# Reshaping a minibinder against a Bdellovibrio lipocalin-like protein

The binder covers a patch of strands and adjoining loops, part hydrophobic and part charged, on a lipocalin-like domain-containing protein from an unclassified Bdellovibrio.

Target sequence: MTKLVLTAFLLITGSVPAFASPITADNIVGRYNVEASYMFQKAYLKFRVLNNQEFEIQRYYKDGHSDPTCQGTFVVTNSFYYDHTGTLSSGGRYFKGVFTCPDDRSKKIDFNIDYKGTQVEELPRGVNVTATTSMVPGAKLKAYVIKLP

Starting minibinder, 84 residues: SFFSFFFSFDFDNLEEVEEDFEELLKEHPETYKKFKEESSGPLEAAKKFIENFFRNPLGKSAISSSNLEKLAELFVKFLEKKQQ

Folding the sequences together gives this model.
């Protein structure tokens, strides 16, 4: 009695999930670590989105100490972007925030994170994004954003 | 300034700054050439080149001498690596 063993190798072409969840003010709630950089300068940030309107941001240092926590509000706005295939798509793209810090509550600091086509399911693995601030026109900051468990 | 509020000069090795050096040199080749011609050696040229980008409109340098020296040493290593 001869048994034919057929070994089928399924070529893995990179399965793209059928479900796509663009960022929204609701689904971006959570805790994040952010490493931002610009021109030989780095910032290490703890970023906690408390609800669909409010966030906290805190600078921390390599030696483990942290600055006082700053508080802010945000919106997530829709826009167009080119996805990973080069196709024009739309969805939640920008996280636009304004915050103040305890040392000077009169000084408002704005920023705009461009998530492009990032889906919320990618955030726990870490994403590379860019950010801008009106305080330094023309500067494009690089940021690595990772959602914590 | 905005950068001093959340950012610090934080680099330990060439890999952390290599992309910034590439971009600066690509965008400002004539500026580097000028400082290379004005300088007695590669470290002096690197210091002048890097410091040029941290002068505020009032002429004050926004980079400490120790950070400038460290970046300049890394820039010289970057140029040496680029020639390989």
């Amino acid at each position: 009695m001869t048994k034919l063993v057929l070994t089928a190798f399924l070529l893995i072409t990179g399965s793209v999930p059928a479900f796509a969840s663009p960022i929204t003010a609701d689904n971006i709630v959570g805790r994040y670590n952010v490493e931002a950089s610009y021109m030989f300068q780095k910032a290490y940030l703890k970023f906690r989105v408390l609800n669909n309107q409010e966030f906290e941001i805190q600078r921390y240092y390599k030696d483990g100490h942290s600055d006082p926590t700053c508080q802010g509000t945000f919106v997530v706005t829709n826009s167009f972007y080119y996805d990973h295939t080069g196709t024009l798509s739309s969805g939640g793209r920008y996280f636009k925030g304004v915050f103040t810090c305890p040392d000077d509550r009169s000084k408002k600091i704005d920023f705009n994170i461009d998530y492009k086509g990032t889906q919320v399911e990618e955030l726990p693995r870490g994403v590379n994004v860019t950010a801008t601030t009106s305080m330094v026109p023309g500067a494009k900051l690089k940021a690595y954003v990772i959602k914590l468990p | 300034s905005f950068f001093s509020f959340f950012f610090s000069f934080d680099f330990d090795n060439l890999e952390e700054v290599e992309e910034d050096f590439e971009e600066l040199l690509k965008e400002h080749p004539e500026t580097y050439k000028k400082f290379k011609e004005e300088s007695s050696g590669p470290l002096e040229a690197a210091k002048k080149f890097i410091e040029n980008f941290f002068r505020n409109p009032l002429g004050k340098s926004a980079i400490s001498s120790s950070n400038l020296e460290k970046l300049a040493e890394l820039f010289v290593k970057f140029l040496e690596k680029k020639q390989q």

All structures and verdicts on binding here come from computation rather than experiment. Each step makes one edit to the parent, the best design so far, and is judged against it. Residues belong to the binder unless marked as the target's.

## Helices 2 and 3

Problem: E37, in helix 3, has no lasting contact with the target. What is E37K likely to do to binding?

Solution: Likely nothing, and the parent stays. Lysine finds no steady partner either, which probably explains why reversing the charge matters so little.

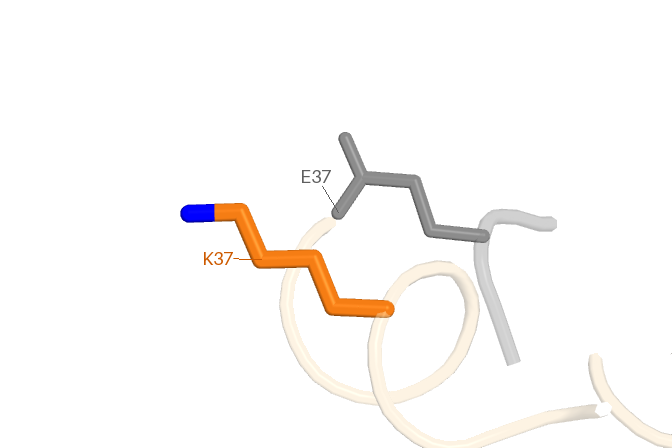
E37K, with the old side chain gray and the new one orange; target residues, blue in close-ups, are too distant to appear here. The close-ups each come from a single predicted structure, whose polar contacts are dashed; the text follows the consensus of the predictions, so the two can differ.

Problem: L24, in helix 2, rests against target M39 and F40. Is L24E predicted to improve on the parent?

Solution: No, it is a large setback, and the edit is dropped. The variant cannot be placed reliably on the target. A carboxylate is costly to strip of water, and these nonpolar neighbors presumably offer nothing in return.

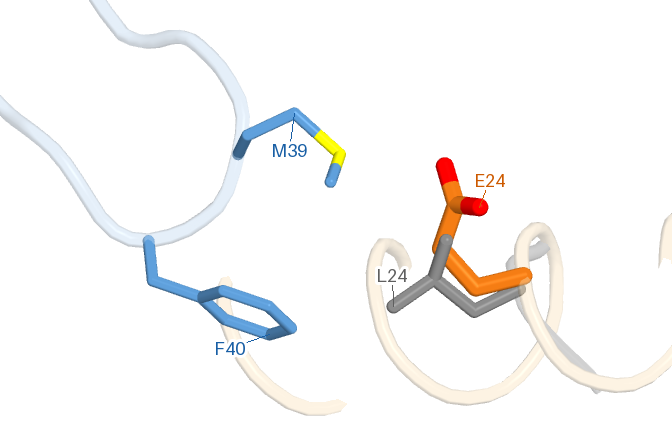
L24E laid onto the parent's pose, beside target M39 and F40.

Problem: F21, also in helix 2, leans on target F40. Would F21D hurt how the binder sticks?

Solution: Yes, it is predicted to hurt badly, so F21 stays. No trustworthy bound arrangement emerges. Aspartate is short and charged, and probably cannot cover the target's ring as a hydrophobic side chain does.

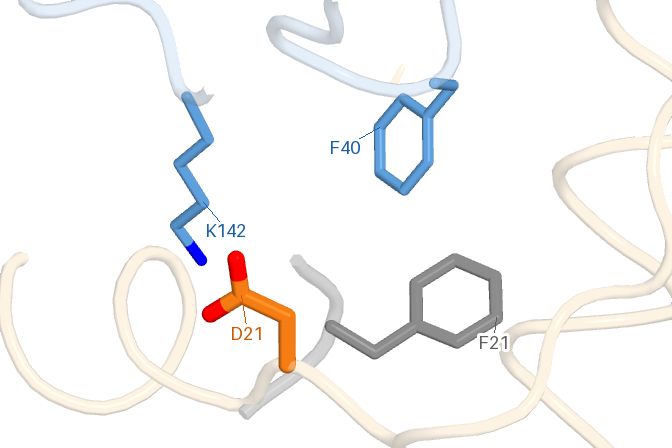
F21D laid onto the parent's pose, with target F40 and K142.

## The loop after helix 1

Problem: S8 pairs its backbone with that of target K42 and hydrogen-bonds to target R59. What is S8G likely to do to binding?

Solution: Likely diminish it greatly, and the edit is discarded. The model settles on no dependable placement. Glycine can still make backbone hydrogen bonds, so the cause may be added loop flexibility, the loss of a side chain to meet target R59, or both.

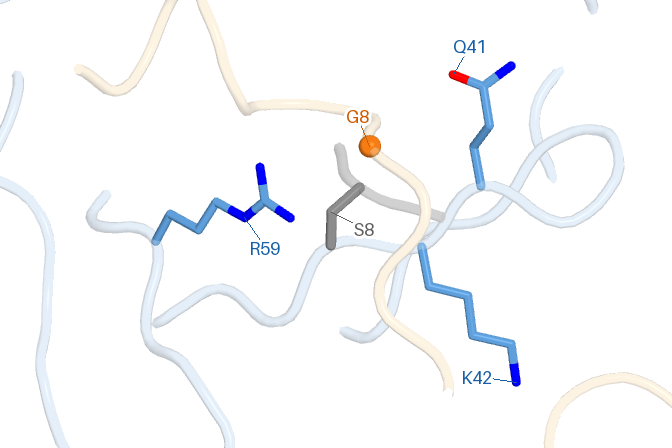
S8G with target Q41, K42 and R59.

Problem: F7 nestles among target A36, S37, Q41, K42, A43 and L141. Is F7Y predicted to be an improvement?

Solution: No, it loses ground, and the parent stands. Y7 only grazes target Q41, and the binder shifts, with F2 leaving target I109, T133 and V136 for target L45 and I57. The pocket seems to lack room or a partner for the added hydroxyl.

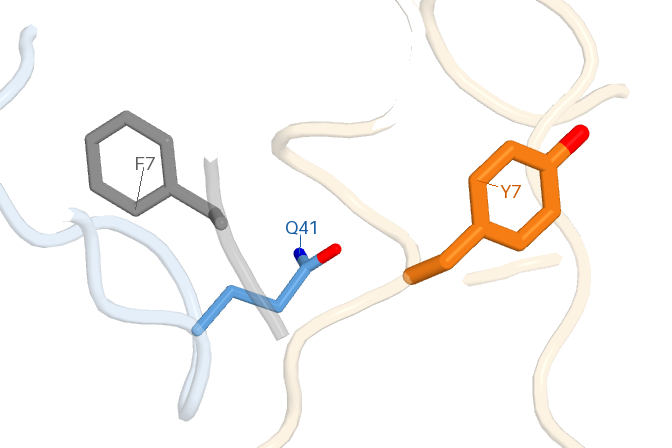
F7Y near target Q41, with the parent laid onto the new pose.

## Around target Y38 and V136

Problem: P57, in helix 4, makes no steady contact with the target. Would P57Q weaken the binder's hold?

Solution: No, it is expected to help, and P57Q is carried forward. Q57 brushes target Y38, V136, P137 and A139. Elsewhere, D10 gains a backbone hydrogen bond with target F40 and F6 meets target C101, while F2 and F5 give up some packing. Since the glutamine's own contacts are light, the benefit may come from removing a helix-straining proline and letting the interface resettle.

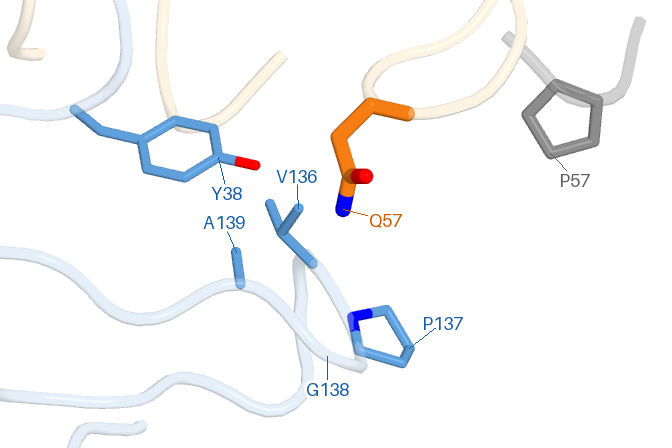
P57Q with target Y38, V136, P137, G138 and A139, the parent laid onto the new pose.

Problem: F3, in helix 1, lies against target Y38, V136 and L141. How is F3Y likely to affect binding?

Solution: Likely very little, so F3 remains. Y3 still touches target V136, and both packs against and hydrogen-bonds to target Q41. The polar gain may offset the lost hydrophobic contacts.

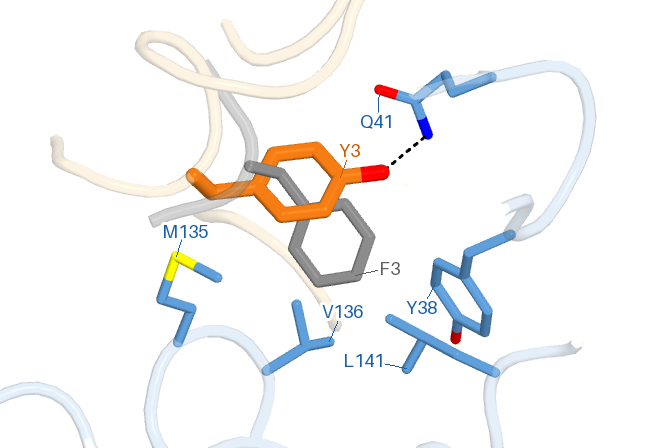
F3Y among target Y38, Q41, M135, V136 and L141.

## The loop beside target F40

Problem: F11 only skims target F40. Is the F11H variant predicted to outdo the parent?

Solution: No, it falls behind and is set aside. H11 skims the same residue, while L24 takes over from E23 against target M39. These contacts do not explain the loss.

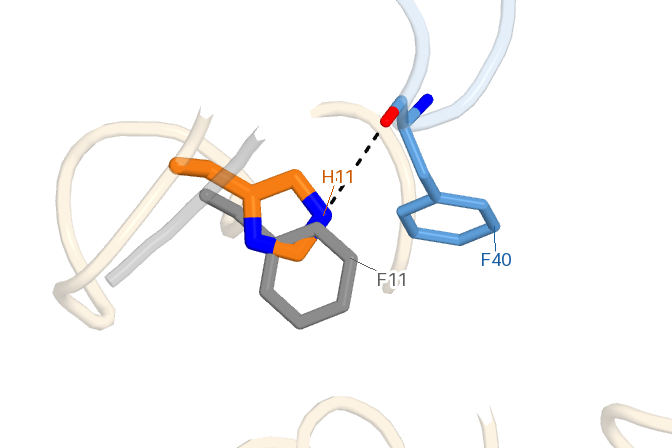
F11H beside target F40.

Problem: F9 presses against target F40 and Q41. Would F9S hurt binding?

Solution: Yes, the predicted damage is large, and F9 stays. S9 hydrogen-bonds to the backbone of target F40, but the packing is gone. Among other rearrangements, F3 loses target Y38 and V136. A small polar group apparently cannot replace the nonpolar surface buried here.

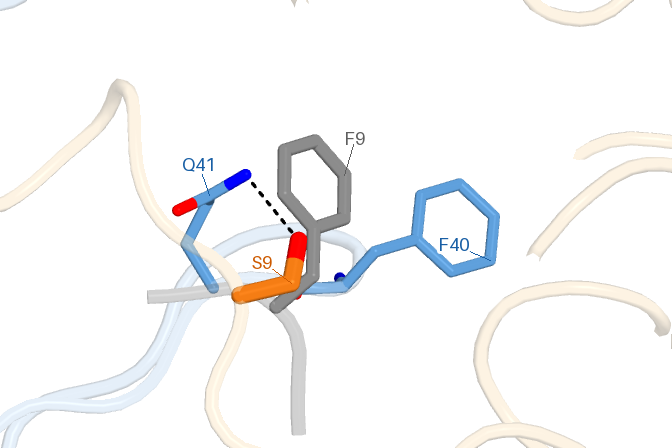
F9S with target F40 and Q41.

## Helix 1 and the adjoining pocket

Problem: In the current parent, F5 holds the target only through a backbone hydrogen bond to target R59. What is F5R likely to do to binding?

Solution: Likely enhance it, and the parent becomes P57Q+F5R. R5 keeps the backbone bond, forms salt bridges with target D67 and D103, and hydrogen-bonds to the backbone of target P68. F2 also gains target C101, and F6 target C70. Arginine's long, positive side chain probably suits these acidic loops, which phenylalanine leaves unused.

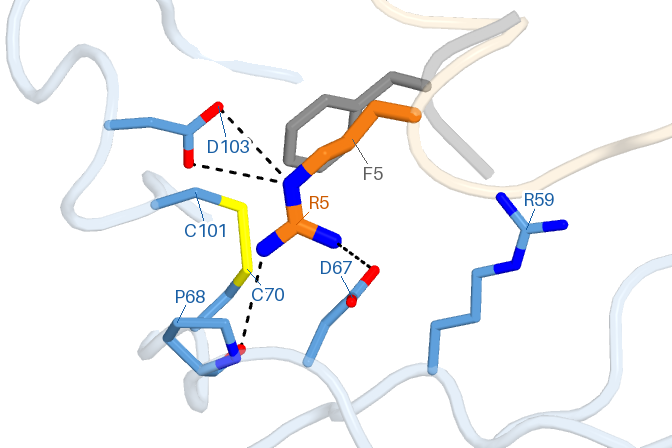
F5R with target R59, D67, P68, C70, C101 and D103.

Problem: F7 still occupies the pocket lined by target A36, S37, Q41, K42, A43 and L141. Is F7K predicted to improve on the parent?

Solution: No, it fares far worse and is dropped. K7 makes only glancing contact with target K42 and R59, the binder shifts, and F3 loses target Y38 and Q41. Lysine likely fails to fill the space left by the ring, and its positive neighbors may repel it.

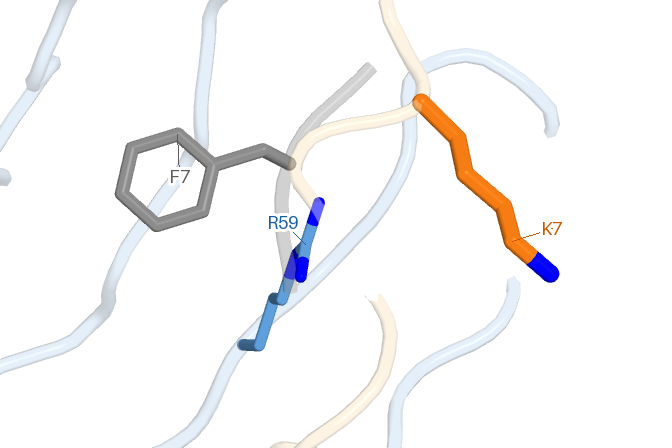
F7K near target R59, with the parent laid onto the new pose.

## The binder's loops

Problem: The binder's S40 sits in a loop with no persistent target contact. Would S40K hurt how the binder sticks?

Solution: No, it likely has no real effect, and the parent is unchanged. K40 finds no steady partner either, so its charge is presumably too remote to matter.

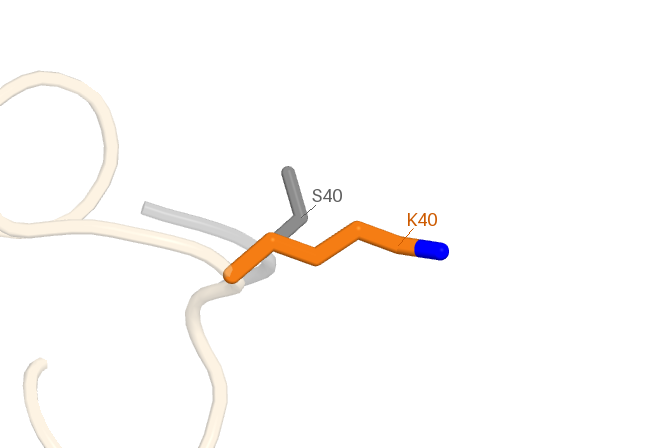
S40K, with no target residue near enough to draw.

Problem: F9 lies against target F40 and Q41. What is F9L likely to do to binding?

Solution: Likely nothing, and the edit is not kept. L9 preserves those contacts, while F6 gains target L45 and F53 gains target Y38 and F40. Set beside F9S, this suggests that the position needs hydrophobic bulk but can do without a ring.

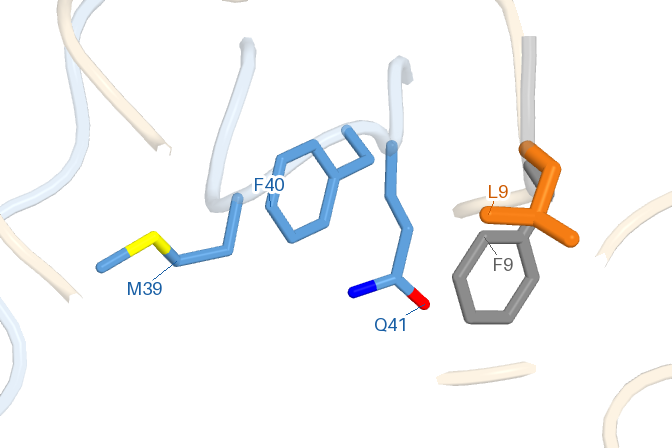
F9L with target M39, F40 and Q41.

## The patches at target C101 and F40

Problem: F6, in helix 1, touches target C70, F99, C101 and M135, and has a backbone hydrogen bond to target R59. Is F6Y predicted to be an improvement?

Solution: No, it is roughly equal, so F6 stays. Y6 keeps the backbone bond and sits against target C101, I109 and M135. Salt bridges form from D12 to target K62 and from E16 to target K42, but R5 loses its bridge to target D67, and E16 nears the like-charged target E35. Gains and losses plausibly cancel.

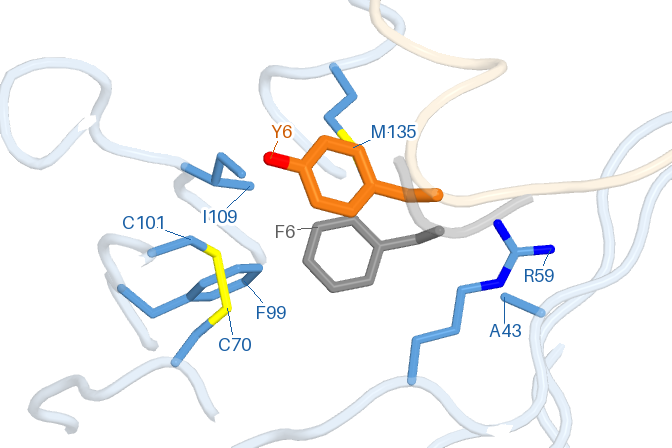
F6Y among target A43, R59, C70, F99, C101, I109 and M135.

Problem: F21 meets target F40 from helix 2. Would F21I loosen the binder's grip?

Solution: No, it is predicted to help, and F21I joins the parent. I21 still rests on target F40. Salt bridges appear between D12 and target K62 and between E16 and target K42, while E19 loses its bridge to target K142. Unlike aspartate, isoleucine keeps this contact nonpolar, and being smaller than phenylalanine it may let the helix seat more favorably.

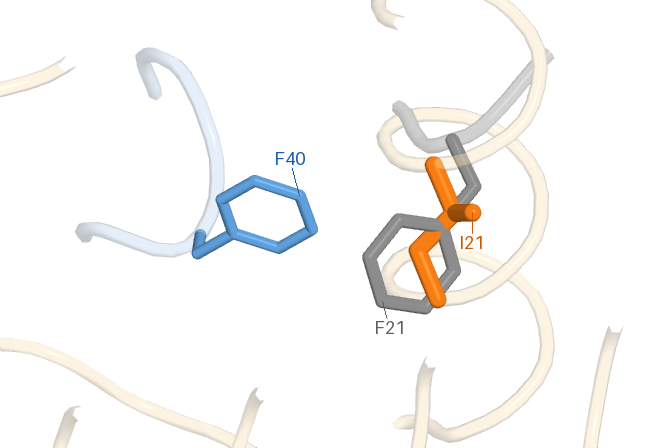
F21I beside target F40.

Problem: F6 still lies among target C70, F99, C101 and M135. What is F6I likely to do to binding?

Solution: Likely diminish it, so the parent stands. I6 retains the backbone hydrogen bond to target R59 but none of the packing. The shorter, branched side chain probably cannot reach the surface that phenylalanine and tyrosine cover.

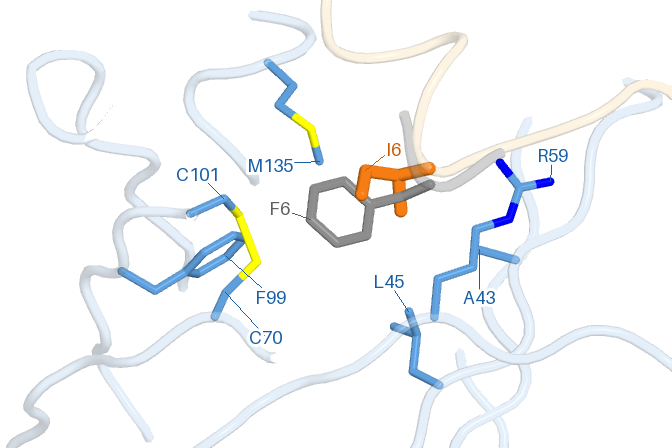
F6I with target A43, L45, R59, C70, F99, C101 and M135.

## Along the target's strands

Problem: The ring of F7 contacts target A36, S37, Q41, K42, A43 and L141. Is the F7Q variant predicted to beat the parent?

Solution: No, it falls far behind and is discarded. Q7 keeps only target Q41, and the contacts of helix 1 rearrange, with F3 losing target Y38 and Q41. Glutamine is neutral, so charge alone cannot explain this position's sensitivity. The pocket appears to favor a flat, wholly nonpolar ring.

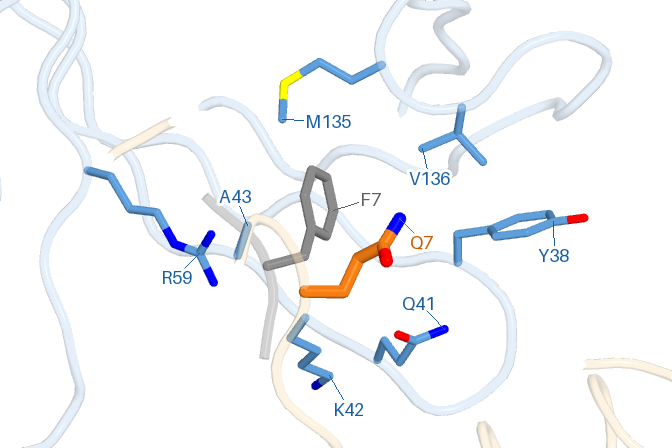
F7Q with target Y38, Q41, K42, A43, R59, M135 and V136.

Problem: S8 hydrogen-bonds to target R59 and, backbone to backbone, to target K42. Would S8E hurt binding?

Solution: No, no real effect is expected, and S8 remains. E8 preserves the backbone pairing and forms a salt bridge with target R59. Serine and glutamate both engage that arginine and restrain the backbone more than glycine does, which may be why either serves.

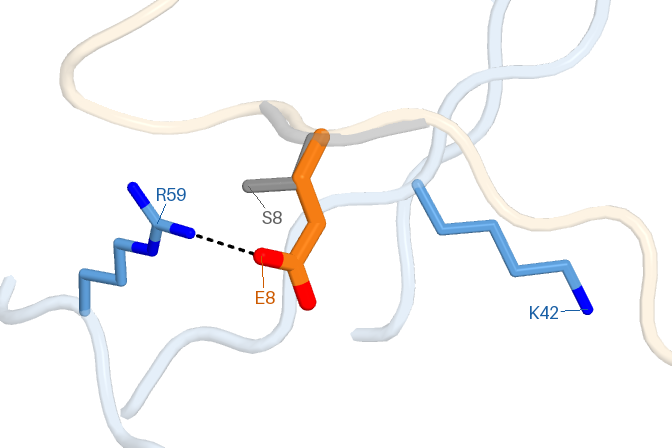
S8E with target K42 and R59.

Problem: F2, in helix 1, leans on target C101, K107 and I109. What is F2L likely to do to binding?

Solution: Likely nothing, and the parent is retained. L2 touches target I109 and M135, and F6 also picks up target I109. This surface seems to accept more than one hydrophobic shape.

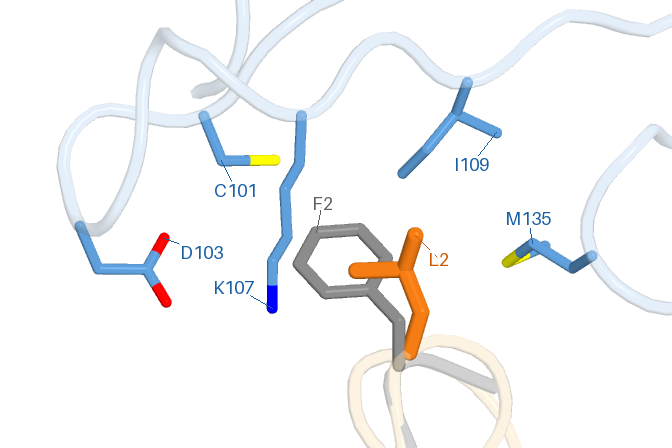
F2L with target C101, D103, K107, I109 and M135.

## The whole interface

The best design is F5R+F21I+P57Q. It is predicted to bind far better than the starting design, and its interface is modelled with confidence.

Final sequence: SFFSRFFSFDFDNLEEVEEDIEELLKEHPETYKKFKEESSGPLEAAKKFIENFFRNQLGKSAISSSNLEKLAELFVKFLEKKQQ

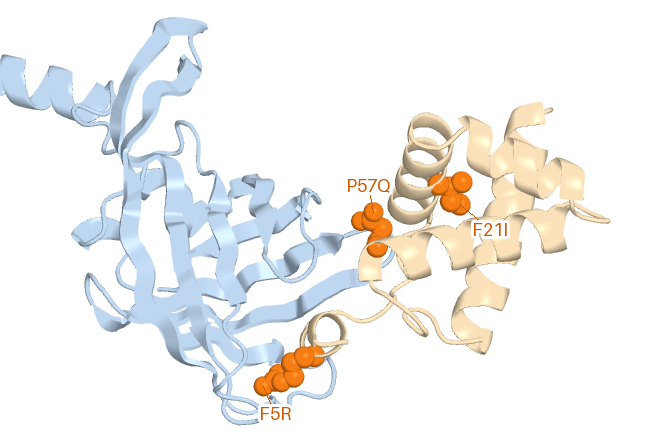
The final complex, with the target pale blue, the binder pale orange and the side chains changed by F5R+F21I+P57Q as orange spheres.

The predictions favor a binder anchored by helix 1 and the loop after it. Position 7 is the most demanding: phenylalanine fits the pocket around target A36, A43 and L141, where tyrosine does worse and lysine and glutamine far worse. Position 6 prefers an aromatic ring, positions 2 and 9 accept phenylalanine or leucine, and position 3 accepts phenylalanine or tyrosine. Target F40 calls for hydrophobic cover from positions 9, 21 and 24, with isoleucine preferred over phenylalanine at 21.

Polar side chains are favored where the target offers partners: arginine at 5 for target D67 and D103, and serine or glutamate at 8 for target R59. At 57, glutamine is preferred to proline and hydrogen-bonds to target Y38 in the final model. Lysine at 37 or 40, away from the interface, brings no predicted gain. The predictions argue against acidic residues at 21 and 24, glycine at 8, serine at 9, isoleucine at 6 and histidine at 11.